User: One target arginine sits at the centre of this site, with both antibody chains gathered around it. The target is a DUF951 domain-containing protein from a Chloroflexota bacterium.

Target sequence: MPHESRKDRRRDLPKDRPKDREVVPFEVGDTVVLRKPHPCGSSEWKVYRIGADIGLLCSGCRRRVMLERPIVQRRMKSRTPVKS

Starting antibody Fv: VH: EVQLQESGPSLVKPSQTLSLTCSVTGDSISDELWSWIRKFPGNKLEYMGYILTNELKGYHPSLKSRISITRDTSKNQYYLQLNSVTTEDTATYYCARGEDEYWGQGTSVTVSS VL: DIVLTQSPATLSVTPGDSVSLSCRASQSVNKRRHWYQQKSHESPRLLIKYLSTRESGIPSRFSGSGSGTDFTLSINSVETEDFGMYFCQQPYKFPPTFGGGTKLEIK

The predicted pose of the binder on its target:
């Protein structure tokens, strides 16, 4: 059985987010706030992997998920780039 | 099969730095979360911290000022440093993979004058 | 930190008995709890992950249950190889924490 990313189907997003076609320049270490909190109570995630899917580590616990880039972009409330 | 093996000194003097190595075989450390856990005399377990990348680590709040976890992917190893040890740091130290599914054999460390 | 309180500290049984080991959390943890077995001179071995999912290779006589703050590991018809220490863990809200353990010993 393939490992399933945590996906929410058919979620309507506010229009104040980047369009689905815009490439958000995610970097490892970025902080992403998603609209729905993780069950541990945190809405904050750290990007730990970038590829076809985006790997997110929950800031409130050790839970990790892999989500397709368009899904992350649609569900994202905000992104804080890692500072160099 | 994934195997984890702890190594390092069995005796450390108070105020010194405890340095341990976890050597991993059968899997790459690059894409997984790796932890240090210790068991005190009396069977009390304490989660010490984890490393996912050199930029993504988490430490137990009580250890934050004196713990460091690092990794070297070219050697397939990750490391524990615990500064300023006291006799209360005497424990068996384990490395662990993922959500603590796989543990090493453990290495006993005594902190004593 | 979330405190896990295991009871009893020691449980003395005869092989063939069925037993329950209790773990109570100081606050609600979703469905996130693990149970570990540790025999003398061995590493901890994951038995049950999350609420009730047996790890691969774990006999069906082991089962987990519970809700809210109260968790139970059940062993149906204890076998001689089951004697040892049992620890519960909440592996979810950082930092992960462990219970104090229950020693399962032969009567």
């Amino acid at each position: 059985m393939p490992h399933e990313s945590r996906k929410d189907r058919r979620r309507d997003l506010p229009k104040d987010r980047p369009k689905d076609r815009e490439v958000v320049p995610f970097e490892v270490g970025d902080t992403v706030v998603l609209r729905k909190p993780h069950p541990c109570g945190s809405s904050e995630w750290k990007v730990y992997r970038i590829g076809a899917d985006i790997g997110l580590l929950c800031s409130g616990c050790r839970r990790r998920v892999m989500l397709e880039r368009p899904i992350v972009q649609r569900r994202m409330k905000s992104r804080t780039p890692v500072k160099s | 099969e994934v195997q984890l093996q702890e190594s390092g000194p069995s005796l450390v003097k108070p105020s010194q730095t405890l340095s341990l190595t976890c050597s991993v075989t059968g899997d790459s450390i690059s894409d997984e979360l790796w932890s240090w856990i210790r068991k005190f005399p009396g069977n009390k377990l304490e989660y010490m911290g984890y490393i996912l990348t050199n930029e993504l680590k988490g430490y137990h709040p009580s250890l934050k000022s004196r713990i460091s976890i690092t990794r070297d992917t070219s050697k397939n190893q990750y490391y524990l440093q615990l500064n300023s040890v006291t006799t209360e740091d005497t424990a068996t130290y384990y490395c662990a993979r993922g959500e603590d599914e796989y543990w090493g054999q453990g290495t006993s460390v005594t902190v004593s004058s | 930190d979330i405190v896990l309180t295991q009871s009893p500290a020691t449980l003395s049984v005869t092989p063939g008995d069925s037993v329950s080991l209790s773990c109570r959390a100081s606050q609600s943890v979703n469905k996130r709890r693990h149970w570990y077995q540790q025999k003398s001179h061995e590493s901890p071995r994951l038995l049950i992950k999350y609420l009730s999912t047996r790890e691969s290779g774990i006999p069906s006589r082991f089962s987990g249950s519970g809700s809210g703050t109260d968790f139970t590991l059940s062993i149906n018809s204890v076998e001689t190889e089951d004697f040892g220490m049992y620890f519960c863990q909440q592996p979810y809200k950082f930092p992960p924490t462990f219970g104090g353990g229950t020693k399962l010993e032969i009567k």

How does the antibody meet that arginine?

Expert: The structures and binding effects discussed here are all computed, and none is measured. Each chain is numbered sequentially. The arginine is target Arg62, which forms a salt bridge with heavy Asp100 and a hydrogen bond with heavy framework Tyr47. Nearby, heavy CDR-H2 rests on the target's Tyr48 and Leu57, and light CDR-L3 on its Pro39 and Cys40. Each round is compared with the parent, the best design so far.

User: Round one is heavy N54E+E55F with light P91D+Y92H. The CDR-H2 pair has no steady target contact. Light Pro91 hydrogen-bonds through the backbone to target Arg62, and light Tyr92 lies against target His38, Pro39, Cys40 and Cys61. What happens?

Expert: The set is predicted to be helpful and becomes the parent. Light Asp91 forms a salt bridge with Arg62, light His92 keeps only Pro39 and Cys40, and light Lys93 now meets Cys40. The added charge pairing may outweigh the lost contacts, though no mutation is tested alone.

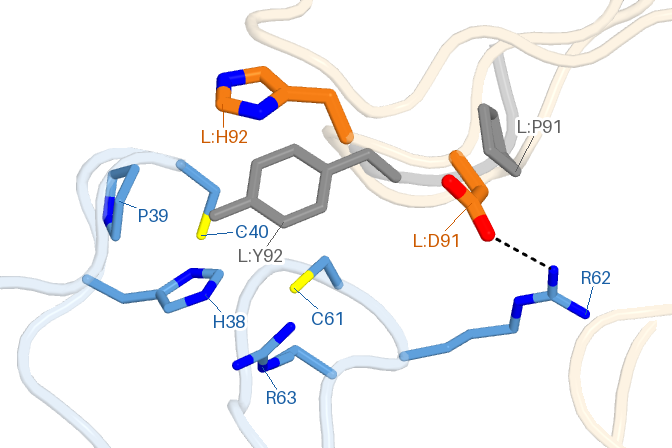
Light Y92H and P91D near target His38, Pro39, Cys40 and Arg62, with old side chains gray, new ones orange and target residues blue. Dashes in these pictures mark polar contacts in a single prediction; a bond that most other predictions lack is treated as absent in the text.

User: What about heavy D100F, at the CDR-H3 salt bridge to target Arg62?

Expert: It scores below the parent. The ring lies against Arg62, but heavy Tyr47 loses its contact there and light Asp91 its salt bridge. The acid probably positions the arginine for its other partners.

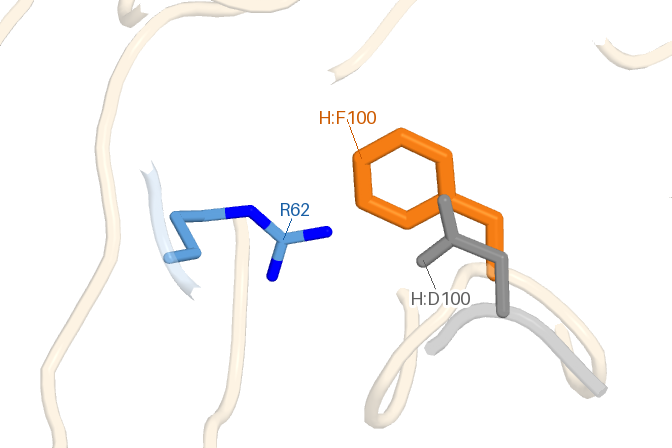
Heavy D100F beside target Arg62.

User: Next is heavy L33Y with light K93T+F94L. Heavy Leu33, in CDR-H1, and light Phe94 flank target Arg62. Phe94 also shares a backbone hydrogen bond with target Gly60, and light Lys93 touches target Cys40.

Expert: This scores far below the parent, with no reliable binding arrangement predicted. Reshaping both of the arginine's flanks may spoil the fit, but the blame cannot be assigned.

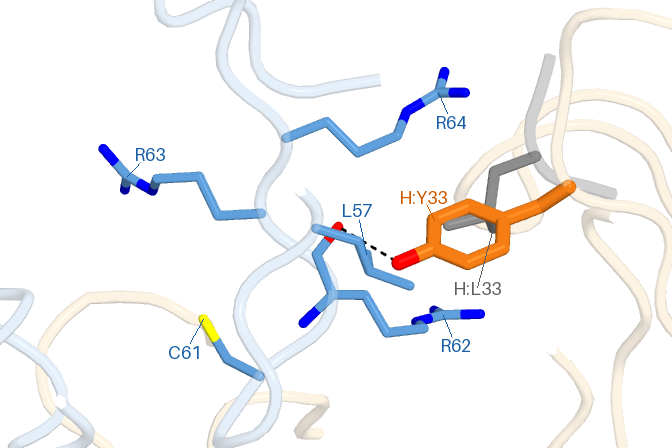
Heavy L33Y near target Leu57, Arg62 and Arg64.

User: And heavy L33D alone, putting an acid where leucine touches target Arg62?

Expert: It is predicted to be very harmful, leaving the complex uncertain. This position seems to need nonpolar bulk more than another negative charge.

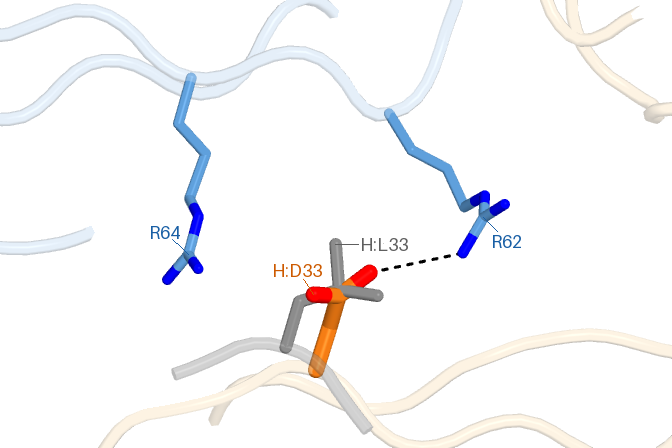
Heavy L33D with target Arg62 and Arg64.

User: Round five is heavy T53I+L56I with light H92F+F94W. Heavy Thr53 grazes target Tyr48, and heavy Leu56 rests on target Lys46 and Tyr48. Light His92 meets target Pro39 and Cys40, and light Phe94 meets Gly60 and Arg62.

Expert: The variant scores far below the parent and has no dependable placement. Larger side chains may crowd the site, though that is only a guess.

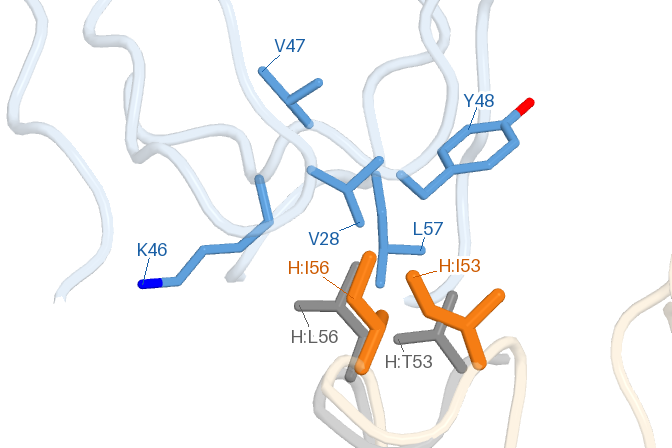
Heavy L56I and T53I, overlaid on the parent's pose, near target Val28, Lys46 and Tyr48.

User: How about heavy S35R+Y50F+L56R with light F94K? Heavy Ser35 brushes target Arg62, heavy Tyr50 lies on Leu57 and Arg62, heavy Leu56 on Lys46 and Tyr48, and light Phe94 on Gly60 and Arg62.

Expert: The combination is predicted to be strongly harmful, and the model cannot place it with confidence. Adding positive charges opposite a basic surface plausibly causes repulsion.

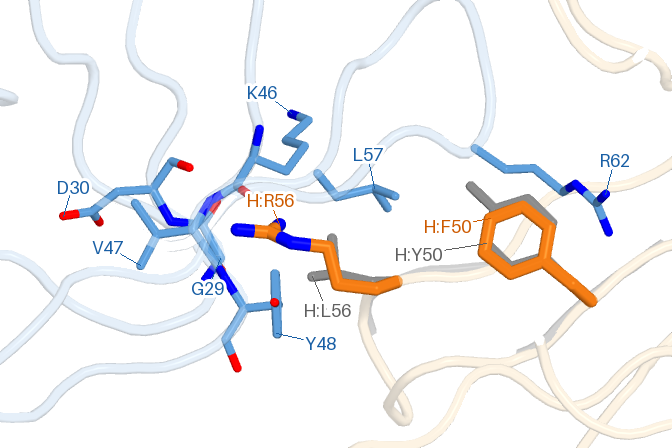
Heavy L56R and Y50F, overlaid on the parent's pose, near target Lys46, Tyr48, Leu57 and Arg62.

User: Then comes heavy D31Y+L33D+E99W. Asp31 grazes target Arg64, Leu33 sits against target Arg62, and Glu99 only brushes it.

Expert: It scores far below the parent, without a trustworthy pose. L33D does this by itself, so little can be learned about the two aromatics.

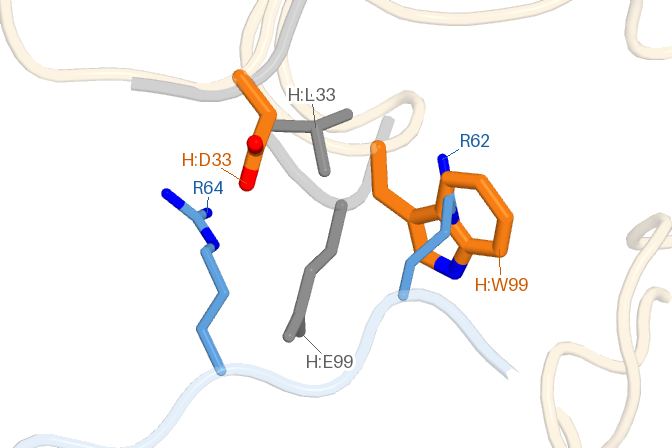
Heavy E99W and L33D, overlaid on the parent's pose, with target Arg62 and Arg64.

User: Heavy Leu52, in CDR-H2, nestles against target Tyr48, Leu57 and Arg64. What does L52Y do?

Expert: It is predicted to be very harmful, and no convincing complex emerges. A long, rigid ring is probably too much for the space leucine fills.

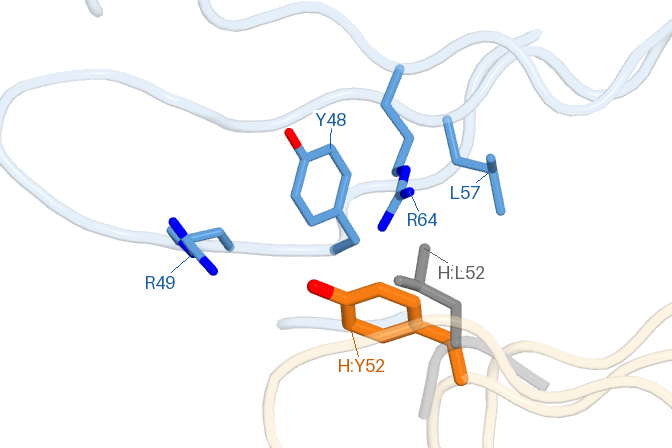
Heavy L52Y among target Tyr48, Arg49, Leu57 and Arg64.

User: What of heavy G98R, where a CDR-H3 glycine just reaches target Arg62 and Arg64?

Expert: The design scores far below the parent, and its placement is unresolved. A long cationic side chain likely meets both crowding and repulsion there.

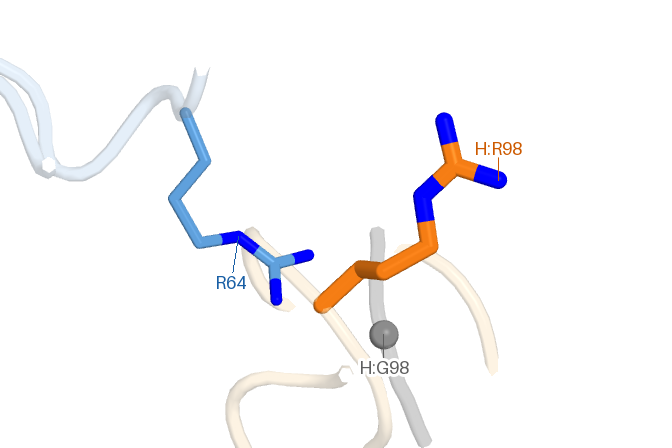
Heavy G98R beside target Arg64.

User: Round ten is heavy L33W+Y50W+G98D with light R32E. Heavy Leu33 and Tyr50 contact target Arg62, Tyr50 also covers Leu57, and heavy Gly98 grazes Arg62 and Arg64. Light Arg32, in CDR-L1, sits near the like-charged target Arg63.

Expert: Together they are predicted to be severely harmful, with no credible pose. The tryptophans may overfill the space around Arg62, masking whatever the acids do.

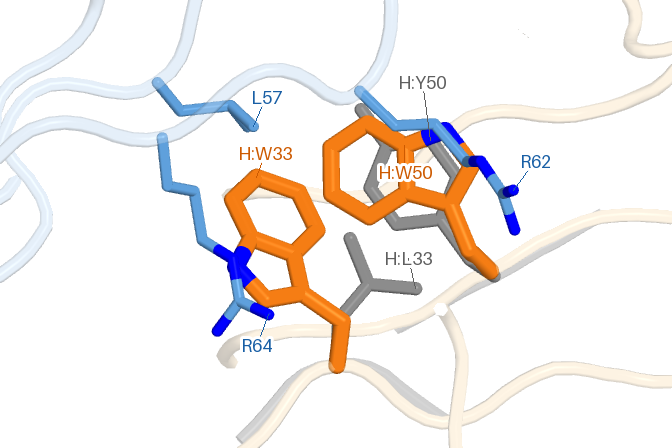
Heavy L33W and Y50W, overlaid on the parent's pose, near target Leu57, Arg62 and Arg64.

User: What if heavy Leu56, which rests on target Lys46 and Tyr48, takes the mutation L56K?

Expert: That scores far below the parent and gives no dependable complex. It trades a hydrophobic side chain for a positive one beside Lys46, a likely mismatch.

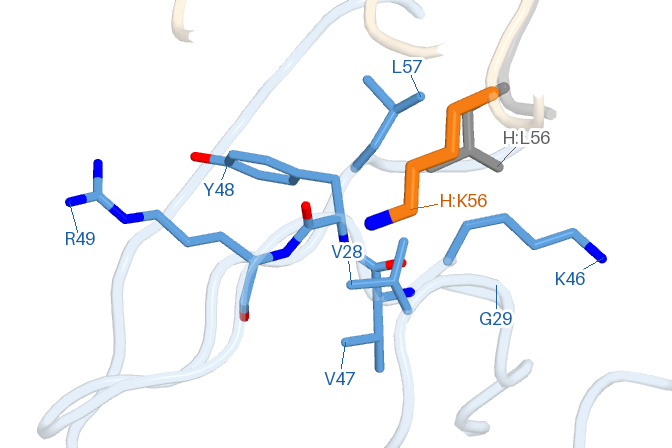
Heavy L56K, overlaid on the parent's pose, near target Lys46, Tyr48 and Leu57.

User: And heavy L56V, against the same target Lys46 and Tyr48?

Expert: It is predicted to be helpful and is carried forward. Valine keeps those contacts and adds target Leu57, while heavy Thr53 settles onto target Val28 and Tyr48. Light Arg32 also no longer sits close to Arg63. The shorter side chain probably lets CDR-H2 lie closer.

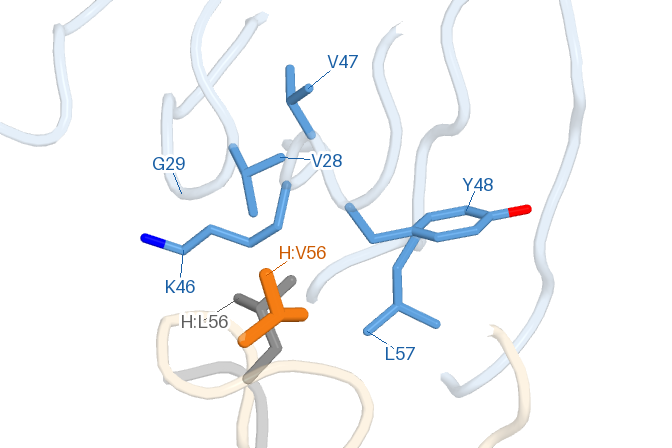
Heavy L56V near target Val28, Lys46, Tyr48 and Leu57.

User: Next is heavy D31E+D100G with light K93L. Heavy Asp31 skims target Arg49 and Arg64, heavy Asp100 pairs with Arg62, and light Lys93 touches Cys40.

Expert: This scores far below the parent. Heavy Glu31 bridges to Arg49 and light Leu93 keeps Cys40, but heavy Gly100 has no steady contact. Heavy Glu99 picks up Arg62, while heavy Tyr47 lets go and light Asp91 swaps its salt bridge for a backbone hydrogen bond. The resemblance to D100F points to the missing acid.

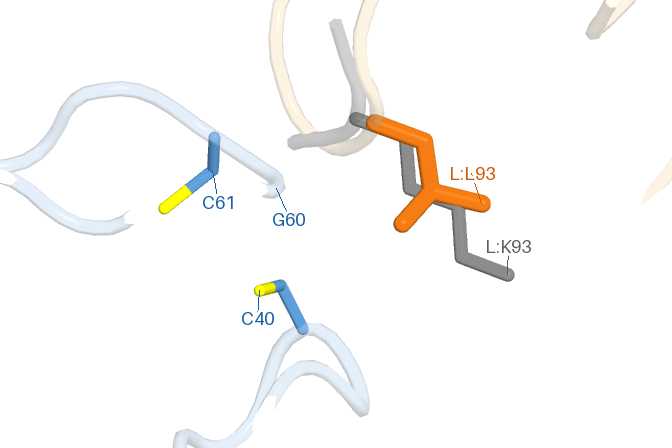
Light K93L near target Cys40, Gly60 and Cys61.

User: What about heavy D31E+D100E with light N30L? The aspartates start with those same contacts, and light Asn30 grazes target Pro39.

Expert: The trio scores above the parent and replaces it. Heavy Glu31 bridges to Arg49, heavy Glu100 keeps the Arg62 bridge, and light Leu30 still only grazes Pro39. Light Arg32 is near Arg63 again. The gain may come from reaching Arg49 while still holding Arg62.

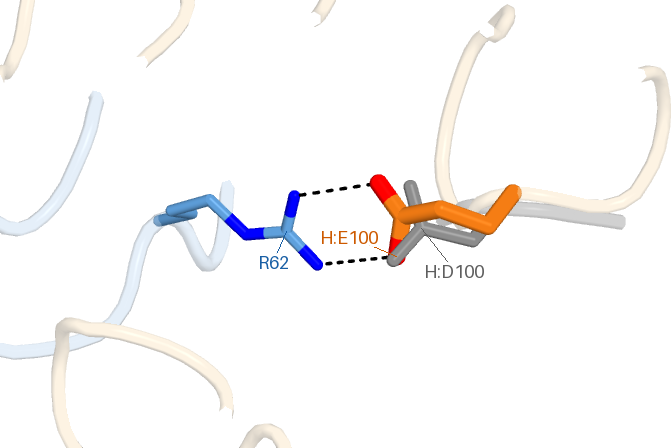
Heavy D100E beside target Arg62.

User: Round fifteen is heavy S35Q+E100Q with light R32E. Heavy Ser35 brushes target Arg62, heavy Glu100 pairs with it, and light Arg32 neighbours target Arg63.

Expert: The set is predicted to be very harmful. Heavy Gln35 hydrogen-bonds to Arg62, but heavy Gln100 hardly reaches it, and light Glu32 only skims Arg63. Heavy Thr53 loses Tyr48, and light Pro96 loses Arg62. A neutral hydrogen bond seems a poor substitute for the salt bridge.

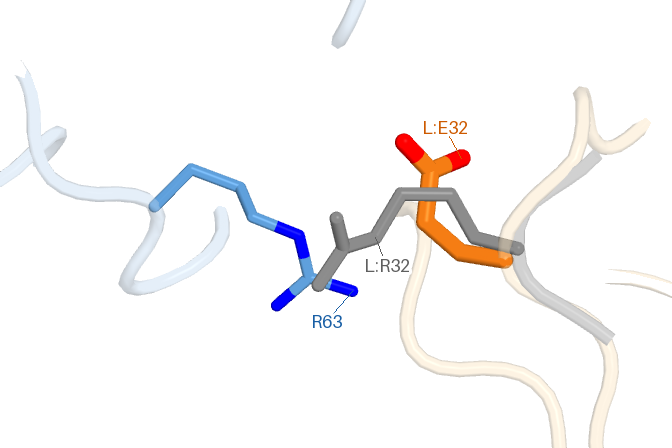
Light R32E beside target Arg63.

User: And heavy L33I+Y50F+E100D with light F94Q? All four parent residues contact target Arg62, with heavy Tyr50 also on Leu57 and light Phe94 bonded to Gly60.

Expert: It scores below the parent. Heavy Asp100 keeps the salt bridge, but heavy Ile33 shifts to Arg64 and heavy Phe50 retains only Leu57. Light Gln94 keeps Gly60 and adds hydrogen bonds to the backbone of target Ser59 and Cys61. These apparently fail to repay the packing lost around Arg62.

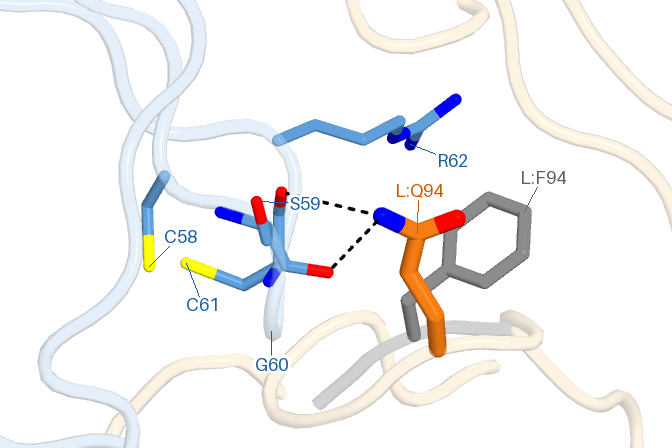
Light F94Q near target Ser59, Gly60, Cys61 and Arg62.

User: How does heavy S35P+L52I with light D91S fare? Heavy Ser35 grazes target Arg62, heavy Leu52 lies on Tyr48 and Leu57, and light Asp91 pairs with Arg62.

Expert: It is predicted to be harmful. Heavy Pro35 and Ile52 keep similar contacts, but light Ser91 only brushes Cys61 and Arg62. Heavy Thr53 loses Tyr48, and heavy Val56 loses Lys46. The lost salt bridge and looser CDR-H2 could both contribute.

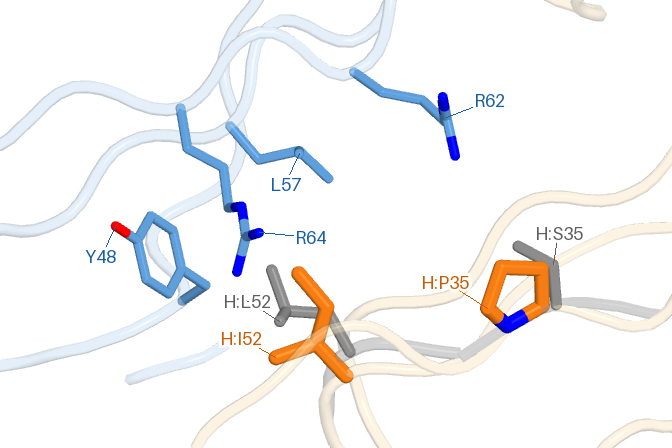
Heavy L52I and S35P near target Tyr48, Leu57, Arg62 and Arg64.

User: Round eighteen is heavy E32H+G98D with light R33L+Y50S. Heavy Glu32 pairs with target Arg64, heavy Gly98 skims Arg62, and neither light residue has a steady target contact.

Expert: It scores above the parent, so the mutations stay. Heavy His32 only grazes Arg64, but heavy Asp98 and Glu99 both form salt bridges with it. CDR-H3 may hold that arginine better than CDR-H1 does. The light residues remain out of contact, so contacts cannot explain any part they play.

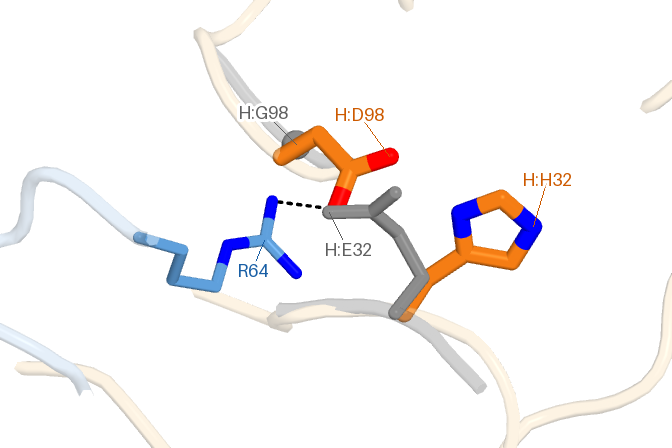
Heavy G98D and E32H beside target Arg64.

User: Which design is best overall?

Expert: The one from round eighteen, which also carries the mutations from rounds one, twelve and fourteen. It scores far above the start, with a confidently predicted interface.

Its sequence: VH: EVQLQESGPSLVKPSQTLSLTCSVTGDSISEHLWSWIRKFPGNKLEYMGYILTEFVKGYHPSLKSRISITRDTSKNQYYLQLNSVTTEDTATYYCARDEEEYWGQGTSVTVSS VL: DIVLTQSPATLSVTPGDSVSLSCRASQSVLKRLHWYQQKSHESPRLLIKSLSTRESGIPSRFSGSGSGTDFTLSINSVETEDFGMYFCQQDHKFPPTFGGGTKLEIK

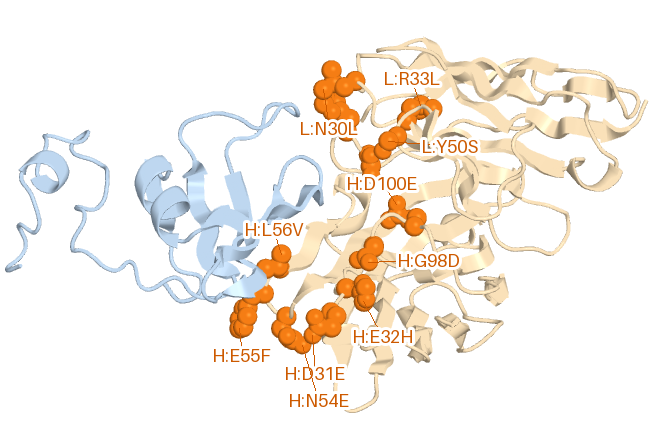
The whole final complex, with the target pale blue, the antibody pale orange and side chains that differ from the start as orange spheres.

User: So what does this target want from a binder?

Expert: The predictions favor acids aimed at its arginines: heavy Glu100 and light Asp91 for Arg62, and heavy Asp98 and Glu99 for Arg64. They also favor enclosing Arg62 with heavy Tyr47 and Tyr50 and light Phe94 and Pro96, and keeping leucine at heavy 33. The patch around target Tyr48 and Leu57 suits modest aliphatic residues, heavy Leu52 and Val56. At the edges, heavy Thr53 meets target Val28, heavy Phe55 meets Val82, and light His92 and Lys93 meet Cys40.

They argue against removing the acid at heavy 100, adding positive charge at heavy 56 or 98, and placing an acid at heavy 33 or a tyrosine at heavy 52. Large rings at heavy 33 also look unfavorable, though they appear only alongside other mutations.